Interviewer: The target is a Sel1 repeat family protein from Gammaproteobacteria: MIKKLVVRAAGISLVLLAGTAVNPVYAQDSNGYNLGFLASESGDYTTAAKQWQPLASQGDALAQFNLALMYHRGLGVNLDEGKAVSWYQKSAENGYSKAQEFLAVAYREGWFGLAQDQKKAEYWDKQIENSSF

The starting design is a 72-residue minibinder: SEAERRLRKELRRARIFSRLLESEIARIEARAANADDPDSPDAVFDRLPVFILRIVLRNVHERAAEAVADAQ

This is the structural model for those sequences.
């Protein structure tokens, strides 16, 4: 098996699973997700955002969280706190516990132009307890 | 002063955001460290999210430092 040969290629990690039965649709989704992180590592944040955008639109909670971070800090996109909170919200609704934690804090502190709302902060704190990941 | 109050709010926001990012990095790295082979492709791919998190964390620290400098 050639699994280890992929690990060291020039700071780029591509999964080449020769001889394994890999679902092409699933593998493409995983590849785009991973390629976004590798682009971010090389400083190409525009490419990172482009890799995650279609996955986020399809409901991938981790890709949604990554786009939220990018809009939050203006990495590869123009800084946009409204879009950042929108993507954090979608990620949290799809069960990503870190996004739920960000929203709980955002409502508690009044970030992103949100009015402070203790009830919404408590809602998201509760969802973290029930989160799958 | 108003400037001092705004700086305190920004530094508090930066501290909270930094801790949220650091806790996720720690969670990802702990999960990857429990892998049978930390150098396997699966373990390497599990750590990929750390790249963007560390970039964002550095950005948070840099802007906080700039805010302190601008207030002086």
């Amino acid at each position: 098996m050639i699994k280890k040969l992929v690990v060291r290629a020039a700071g780029i990690s591509l999964v080449l699973l020769a001889g394994t039965a890999v679902n092409p649709v699933y593998a493409q989704d995983s590849n785009g997700y991973n390629l976004g992180f590798l682009a971010s590592e090389s400083g190409d944040y525009t490419t990172a955002a482009k890799q995650w955008q279609p996955l986020a639109s399809q409901g991938d909670a981790l890709a949604q969280f990554n786009l939220a971070l990018m809009y939050h800090r203006g990495l590869g996109v123009n800084l946009d706190e409204g879009k950042a909170v929108s993507w954090y919200q979608k990620s949290a609704e799809n069960g990503y516990s870190k996004a739920q934690e960000f929203l709980a804090v955002a409502y508690r502190e009044g970030w992103f132009g949100l009015a402070q709302d203790q009830k919404k902060a408590e809602y998201w704190d509760k969802q973290i307890e029930n989160s799958s990941f | 002063s108003e400037a001092e109050r705004r700086l305190r709010k920004e530094l508090r926001r930066a501290r909270i955001f930094s801790r949220l990012l650091e806790s996720e990095i720690a969670r990802i790295e702990a999960r990857a460290a429990n892998a049978d082979d930390p150098d396997s492709p699966d373990a390497v791919f599990d750590r990929l999210p750390v790249f963007i998190l560390r970039i964002v964390l550095r950005n948070v620290h840099e802007r906080a430092a700039e805010a302190v400098a601008d207030a002086q």

Where do they meet?

Designer: Along two binder helices. On the first, Phe17 and Leu20 sit against target Phe102 and its neighbours, while Arg12 pairs with target Glu109. The second covers target Phe37 and runs on to Leu69 and Arg73. All structures and binding effects here are computed, not measured.

Interviewer: Each trial compares a binder mutation with the parent, the best design so far. What's V56A likely to do to binding?

Designer: Likely diminish it greatly. Val56, on the second helix, rests against target Leu69 and Arg73. With alanine, no reliable bound arrangement emerges, suggesting that a lone methyl group cannot fill this space.

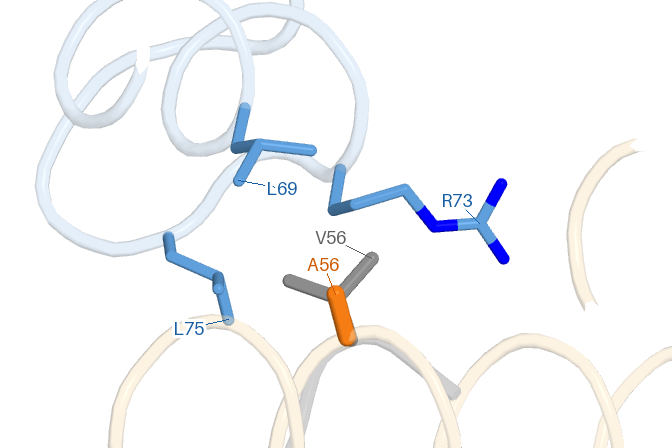
V56A beside target Leu69, Arg73 and Leu75, with the old side chain gray, the new one orange and target residues blue. Each close-up shows one of several predicted models, with close polar atoms joined by dashes; a bond that most other predictions lack is treated as absent in the text.

Interviewer: Is P49L neutral as far as binding goes?

Designer: No, it's predicted to be very detrimental. Pro49, on the second helix, lies against target Phe37. The leucine variant has no convincing placement, perhaps because its branched, nonpolar side chain fits poorly here.

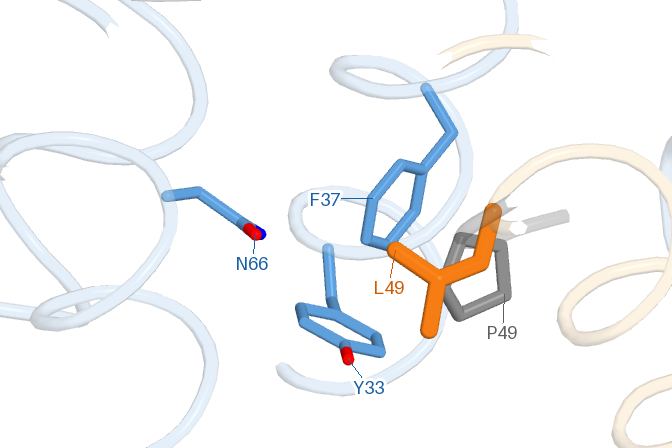
P49L laid onto the parent's pose, with target Tyr33, Phe37 and Asn66.

Interviewer: Does P49Q make the binder less effective?

Designer: No, far more effective in the prediction, so it becomes the parent. In place of proline's contact with target Phe37, glutamine touches Leu62 and hydrogen-bonds to Tyr33 and Asn66. Nearby, binder Phe45 and Leu48 leave target Asn34 and gain Tyr33 and Leu14, respectively. This spot seems to reward a flexible side chain that reaches polar partners.

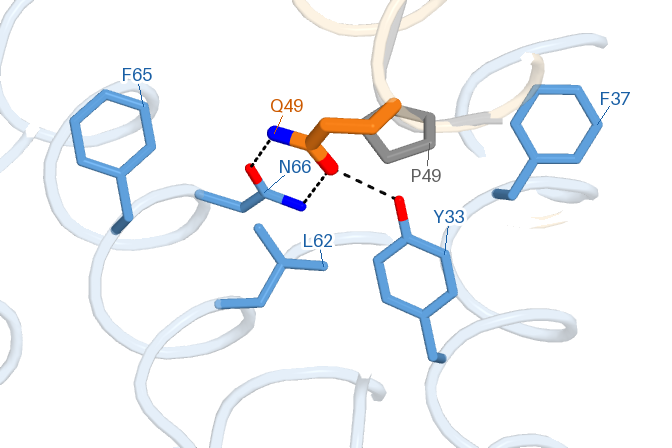
P49Q among target Tyr33, Phe37, Leu62 and Asn66.

Interviewer: I'm deciding whether to order R63S. Does it bind better or worse than the parent?

Designer: Neither; it's predicted to be about the same, so arginine stays. Arg63, late in the second helix, hydrogen-bonds to the backbone of target Arg73 but brings two positive charges together. Serine also hydrogen-bonds to Arg73, and removing the charge brings no evident gain.

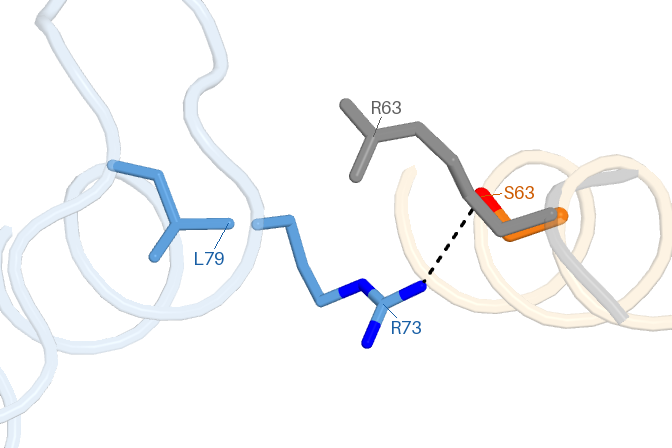
R63S near target Arg73 and Leu79.

Interviewer: Does R13L reduce affinity?

Designer: Yes, predicted affinity falls sharply. Arg13, on the first helix, lies against target Trp111 and forms a salt bridge with Glu81. Leucine keeps only the tryptophan contact, and the binder shifts, costing Gln49 a hydrogen bond to target Tyr33. Losing the charge may be responsible.

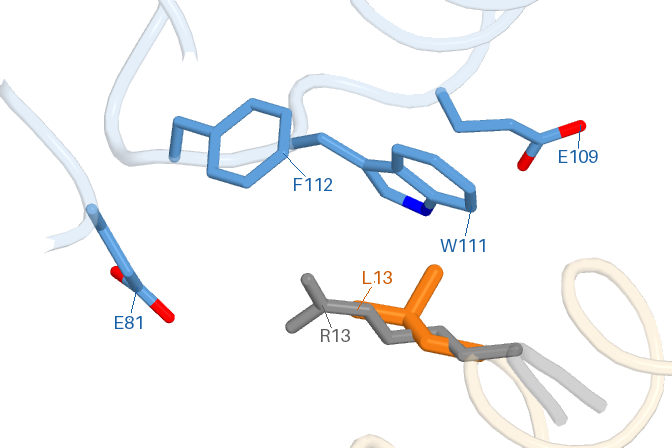
R13L with target Glu81, Glu109, Trp111 and Phe112.

Interviewer: Tell me whether N59Y gains or loses affinity.

Designer: It's expected to lose a great deal. Asn59, on the second helix, hydrogen-bonds to target Arg73. With tyrosine, the binder finds no trustworthy position on the target, perhaps because the ring needs more room than the small amide.

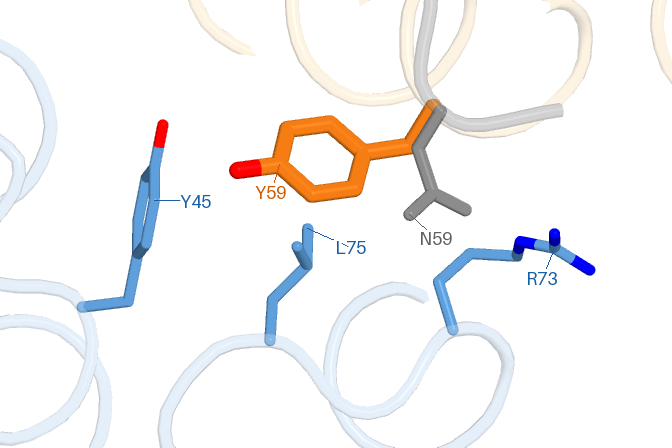
N59Y beside target Tyr45, Arg73 and Leu75.

Interviewer: What's R12W likely to do to binding?

Designer: Likely weaken it severely. The first helix gives up its salt bridge to target Glu109, which tryptophan only grazes. A neutral ring apparently cannot replace that charge pairing.

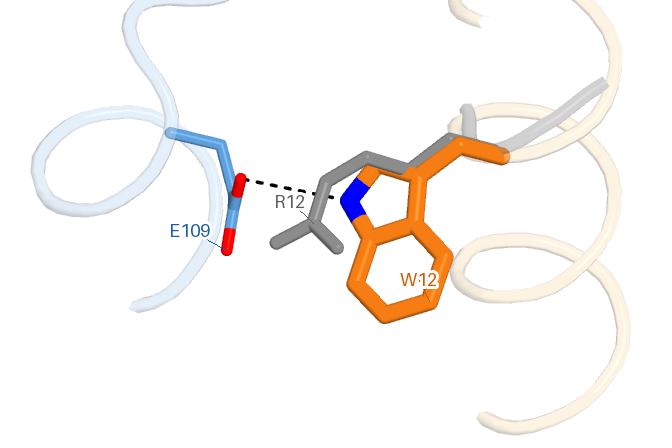
R12W beside target Glu109.

Interviewer: Is Q49Y a neutral mutation?

Designer: No, it's predicted to be very harmful to binding. Glutamine hydrogen-bonds to target Tyr33 and Asn66, whereas the tyrosine variant cannot be placed with confidence. Tyrosine can form hydrogen bonds too, but its rigid ring may be too bulky here.

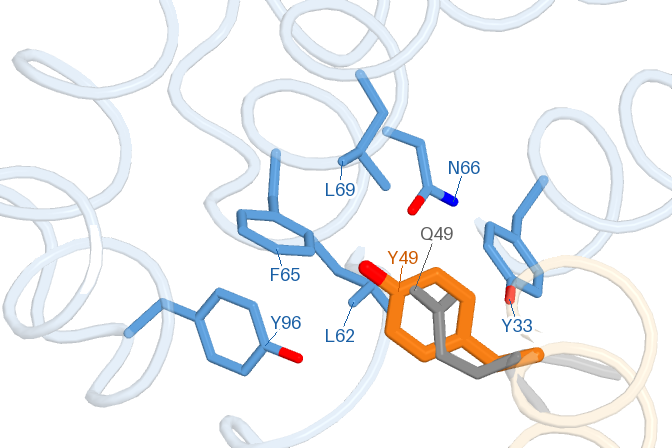
Q49Y laid onto the parent's pose, with target Tyr33, Leu62, Phe65 and Asn66.

Interviewer: Does L48R render the binder less effective?

Designer: No, it's predicted to be more effective, and L48R joins P49Q in the parent. Leu48, on the second helix, touches target Ile12, Leu14, Tyr33 and Phe37. Arginine keeps Phe37 and adds a salt bridge to Glu41. That pairing plausibly outweighs the lost packing and the loss of hydrogen bonding between binder Gln49 and target Tyr33.

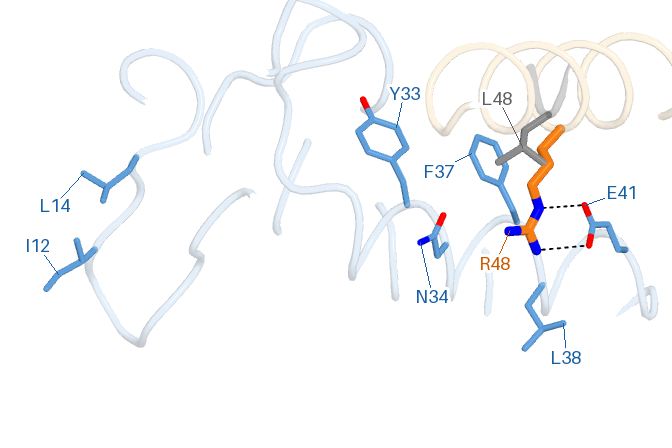
L48R among target Ile12, Leu14, Tyr33, Phe37 and Glu41.

Interviewer: If I order V60W, should I expect better or worse binding than the parent's?

Designer: Worse; modelled binding drops. Val60, on the second helix, touches target Arg73, and tryptophan reaches His72 as well. Binder Leu21 gains contacts, but Phe17, Leu20 and Ile52 lose target Arg73, Val105 and Phe37, respectively. The large ring may disturb packing across both helices.

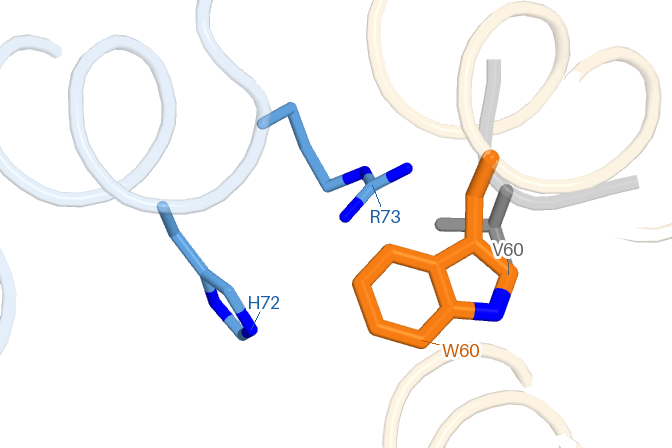
V60W beside target His72 and Arg73.

Interviewer: Does R63D lower affinity?

Designer: No, predicted affinity seems steady, so the parent stands. Aspartate replaces arginine's hydrogen bond to the backbone of target Arg73 with a salt bridge to that residue. Turning repulsion into attraction looks helpful, and the contacts don't explain why it makes so little difference.

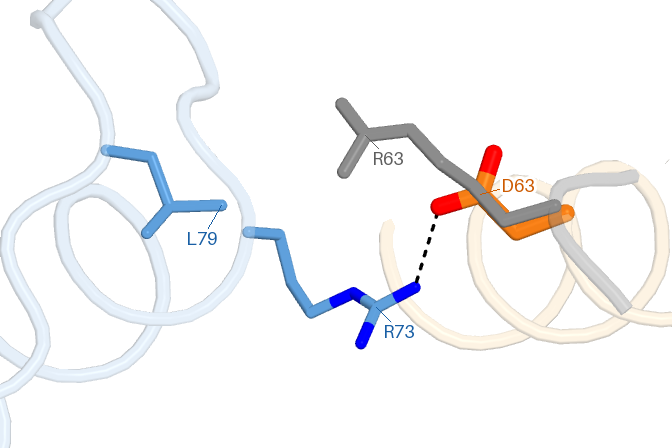
R63D near target Arg73 and Leu79.

Interviewer: Does E24R gain or lose affinity?

Designer: Its computed affinity drops steeply. Glu24, on the first helix, hydrogen-bonds to target Tyr96 and lies against Lys98. Arginine yields no dependable complex, possibly because it puts a positive charge beside that lysine.

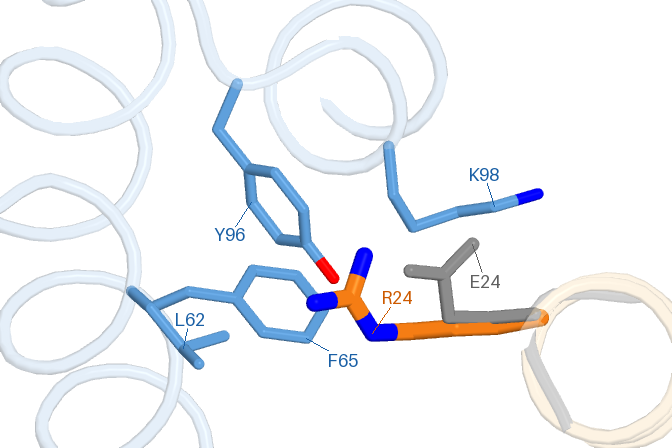
E24R laid onto the parent's pose, with target Tyr96 and Lys98.

Interviewer: What's F45I likely to do?

Designer: Likely nothing much; predicted affinity holds, and the parent keeps phenylalanine. Phe45, early in the second helix, touches target Tyr26, Tyr33, Phe37 and Leu62. Isoleucine retains only Phe37, while binder Arg48 gains a hydrogen bond to target Asn34. Either that compensates, or the ring's extra contacts contribute little.

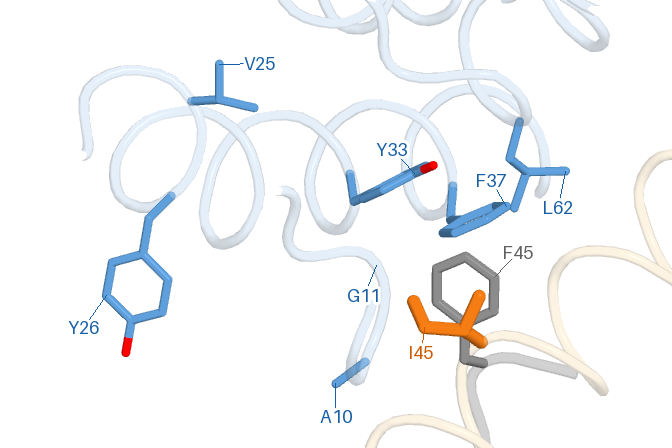
F45I among target Tyr26, Tyr33, Phe37 and Leu62.

Interviewer: Is R13K neutral for binding?

Designer: Yes, it's predicted to be neutral, so Arg13 stays. Lysine keeps the contact with target Trp111 without the Glu81 salt bridge. Since leucine also lacks that bridge and fares far worse, a long, positive side chain seems to matter more than the specific pairing.

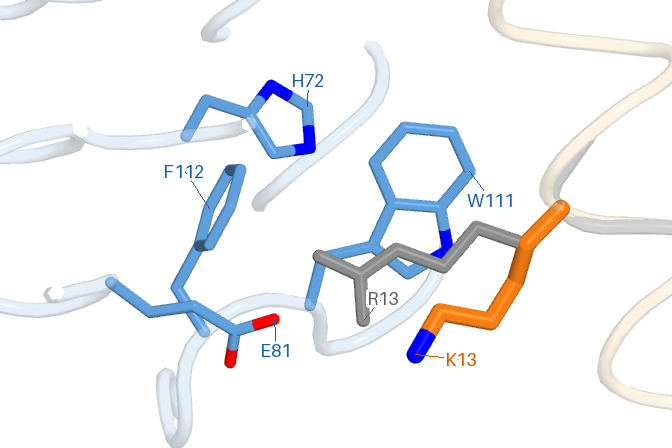
R13K with target His72, Glu81, Trp111 and Phe112.

Interviewer: Does R63S make the binder less effective now that the parent carries L48R?

Designer: No, it's about equally effective in the prediction and isn't carried forward. Arginine's hydrogen bond to the backbone of target Arg73 goes, and this time serine hardly reaches that residue. The contact appears dispensable.

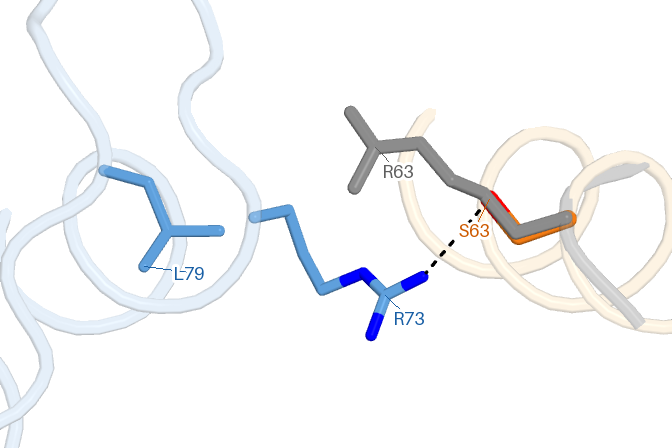
R63S alongside target Arg73 and Leu79.

Interviewer: Would R48Y bind better or worse than the parent?

Designer: Far worse in the prediction. Tyrosine lies against target Gly36 and Phe37 but forfeits the Glu41 salt bridge, while binder Phe45 and Ile52 both lose target Phe37. Leucine manages without that bridge, so crowding by the ring may add to the cost.

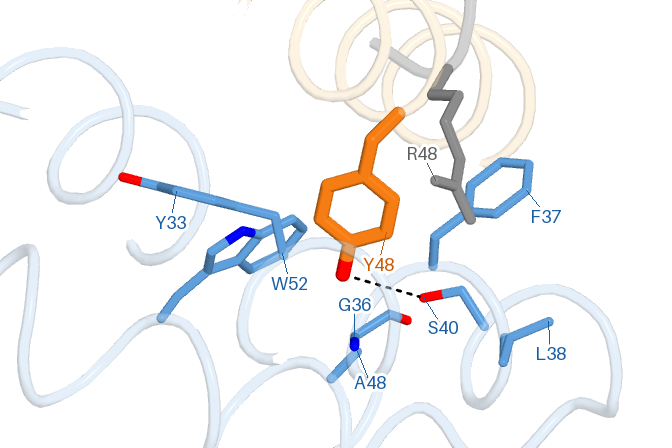
R48Y among target Gly36, Phe37, Ser40 and Trp52.

Interviewer: Does L53F reduce affinity?

Designer: No, it's about the same, as modelled, so the parent is unchanged. Leu53, on the second helix, only brushes target Phe65 and Leu69, whereas phenylalanine settles against both. The contacts don't explain why that closer fit earns nothing.

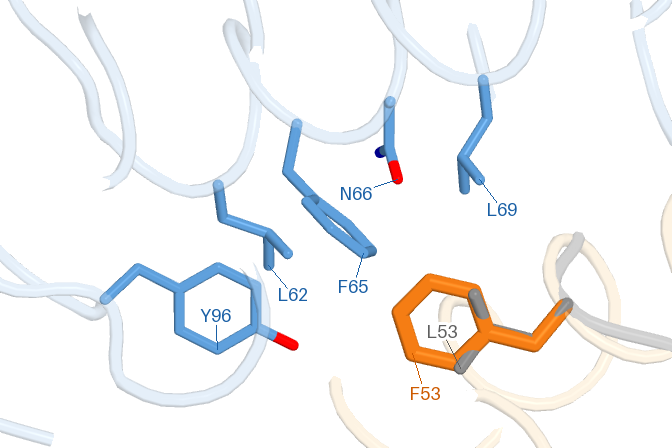
L53F near target Leu62, Phe65, Leu69 and Tyr96.

Interviewer: Which design comes out best overall?

Designer: The one carrying P49Q and L48R, predicted to bind far better than the start, with a confidently modelled interface: SEAERRLRKELRRARIFSRLLESEIARIEARAANADDPDSPDAVFDRRQVFILRIVLRNVHERAAEAVADAQ

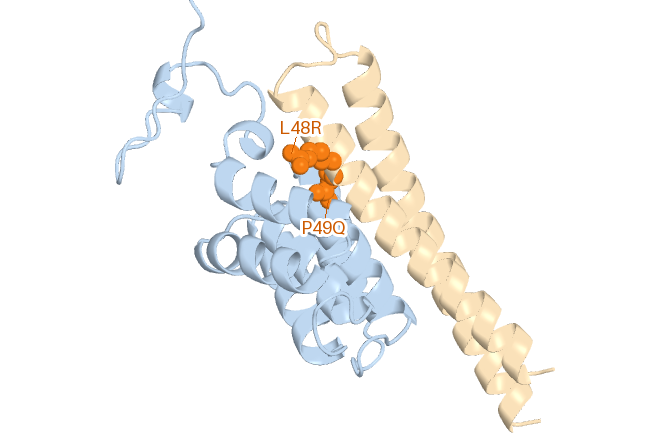
The final complex, with the target pale blue, the binder pale orange and the P49Q and L48R side chains as orange spheres.

Interviewer: What does this target want from a binder?

Designer: The predictions favor hydrophobic packing flanked by well-matched polar groups. On the binder's first helix, Phe17 and Leu20 cover target Phe102, though neither is varied here. Around them, the preference is for Arg12 facing target Glu109, arginine or lysine at 13 against target Trp111, and Glu24 beside target Tyr96 and Lys98.

On the second helix, they favor Arg48 spanning target Phe37 and Glu41, Gln49 reaching target Asn66, Val56 against target Leu69, and compact Asn59 and Val60 beside target Arg73. Binder positions 45, 53 and 63 tolerate the substitutions tried.

They argue against shrinking binder Val56, putting leucine at 13 or 49, reversing the charge at 24, or placing large aromatic rings at 12, 48, 49, 59 or 60.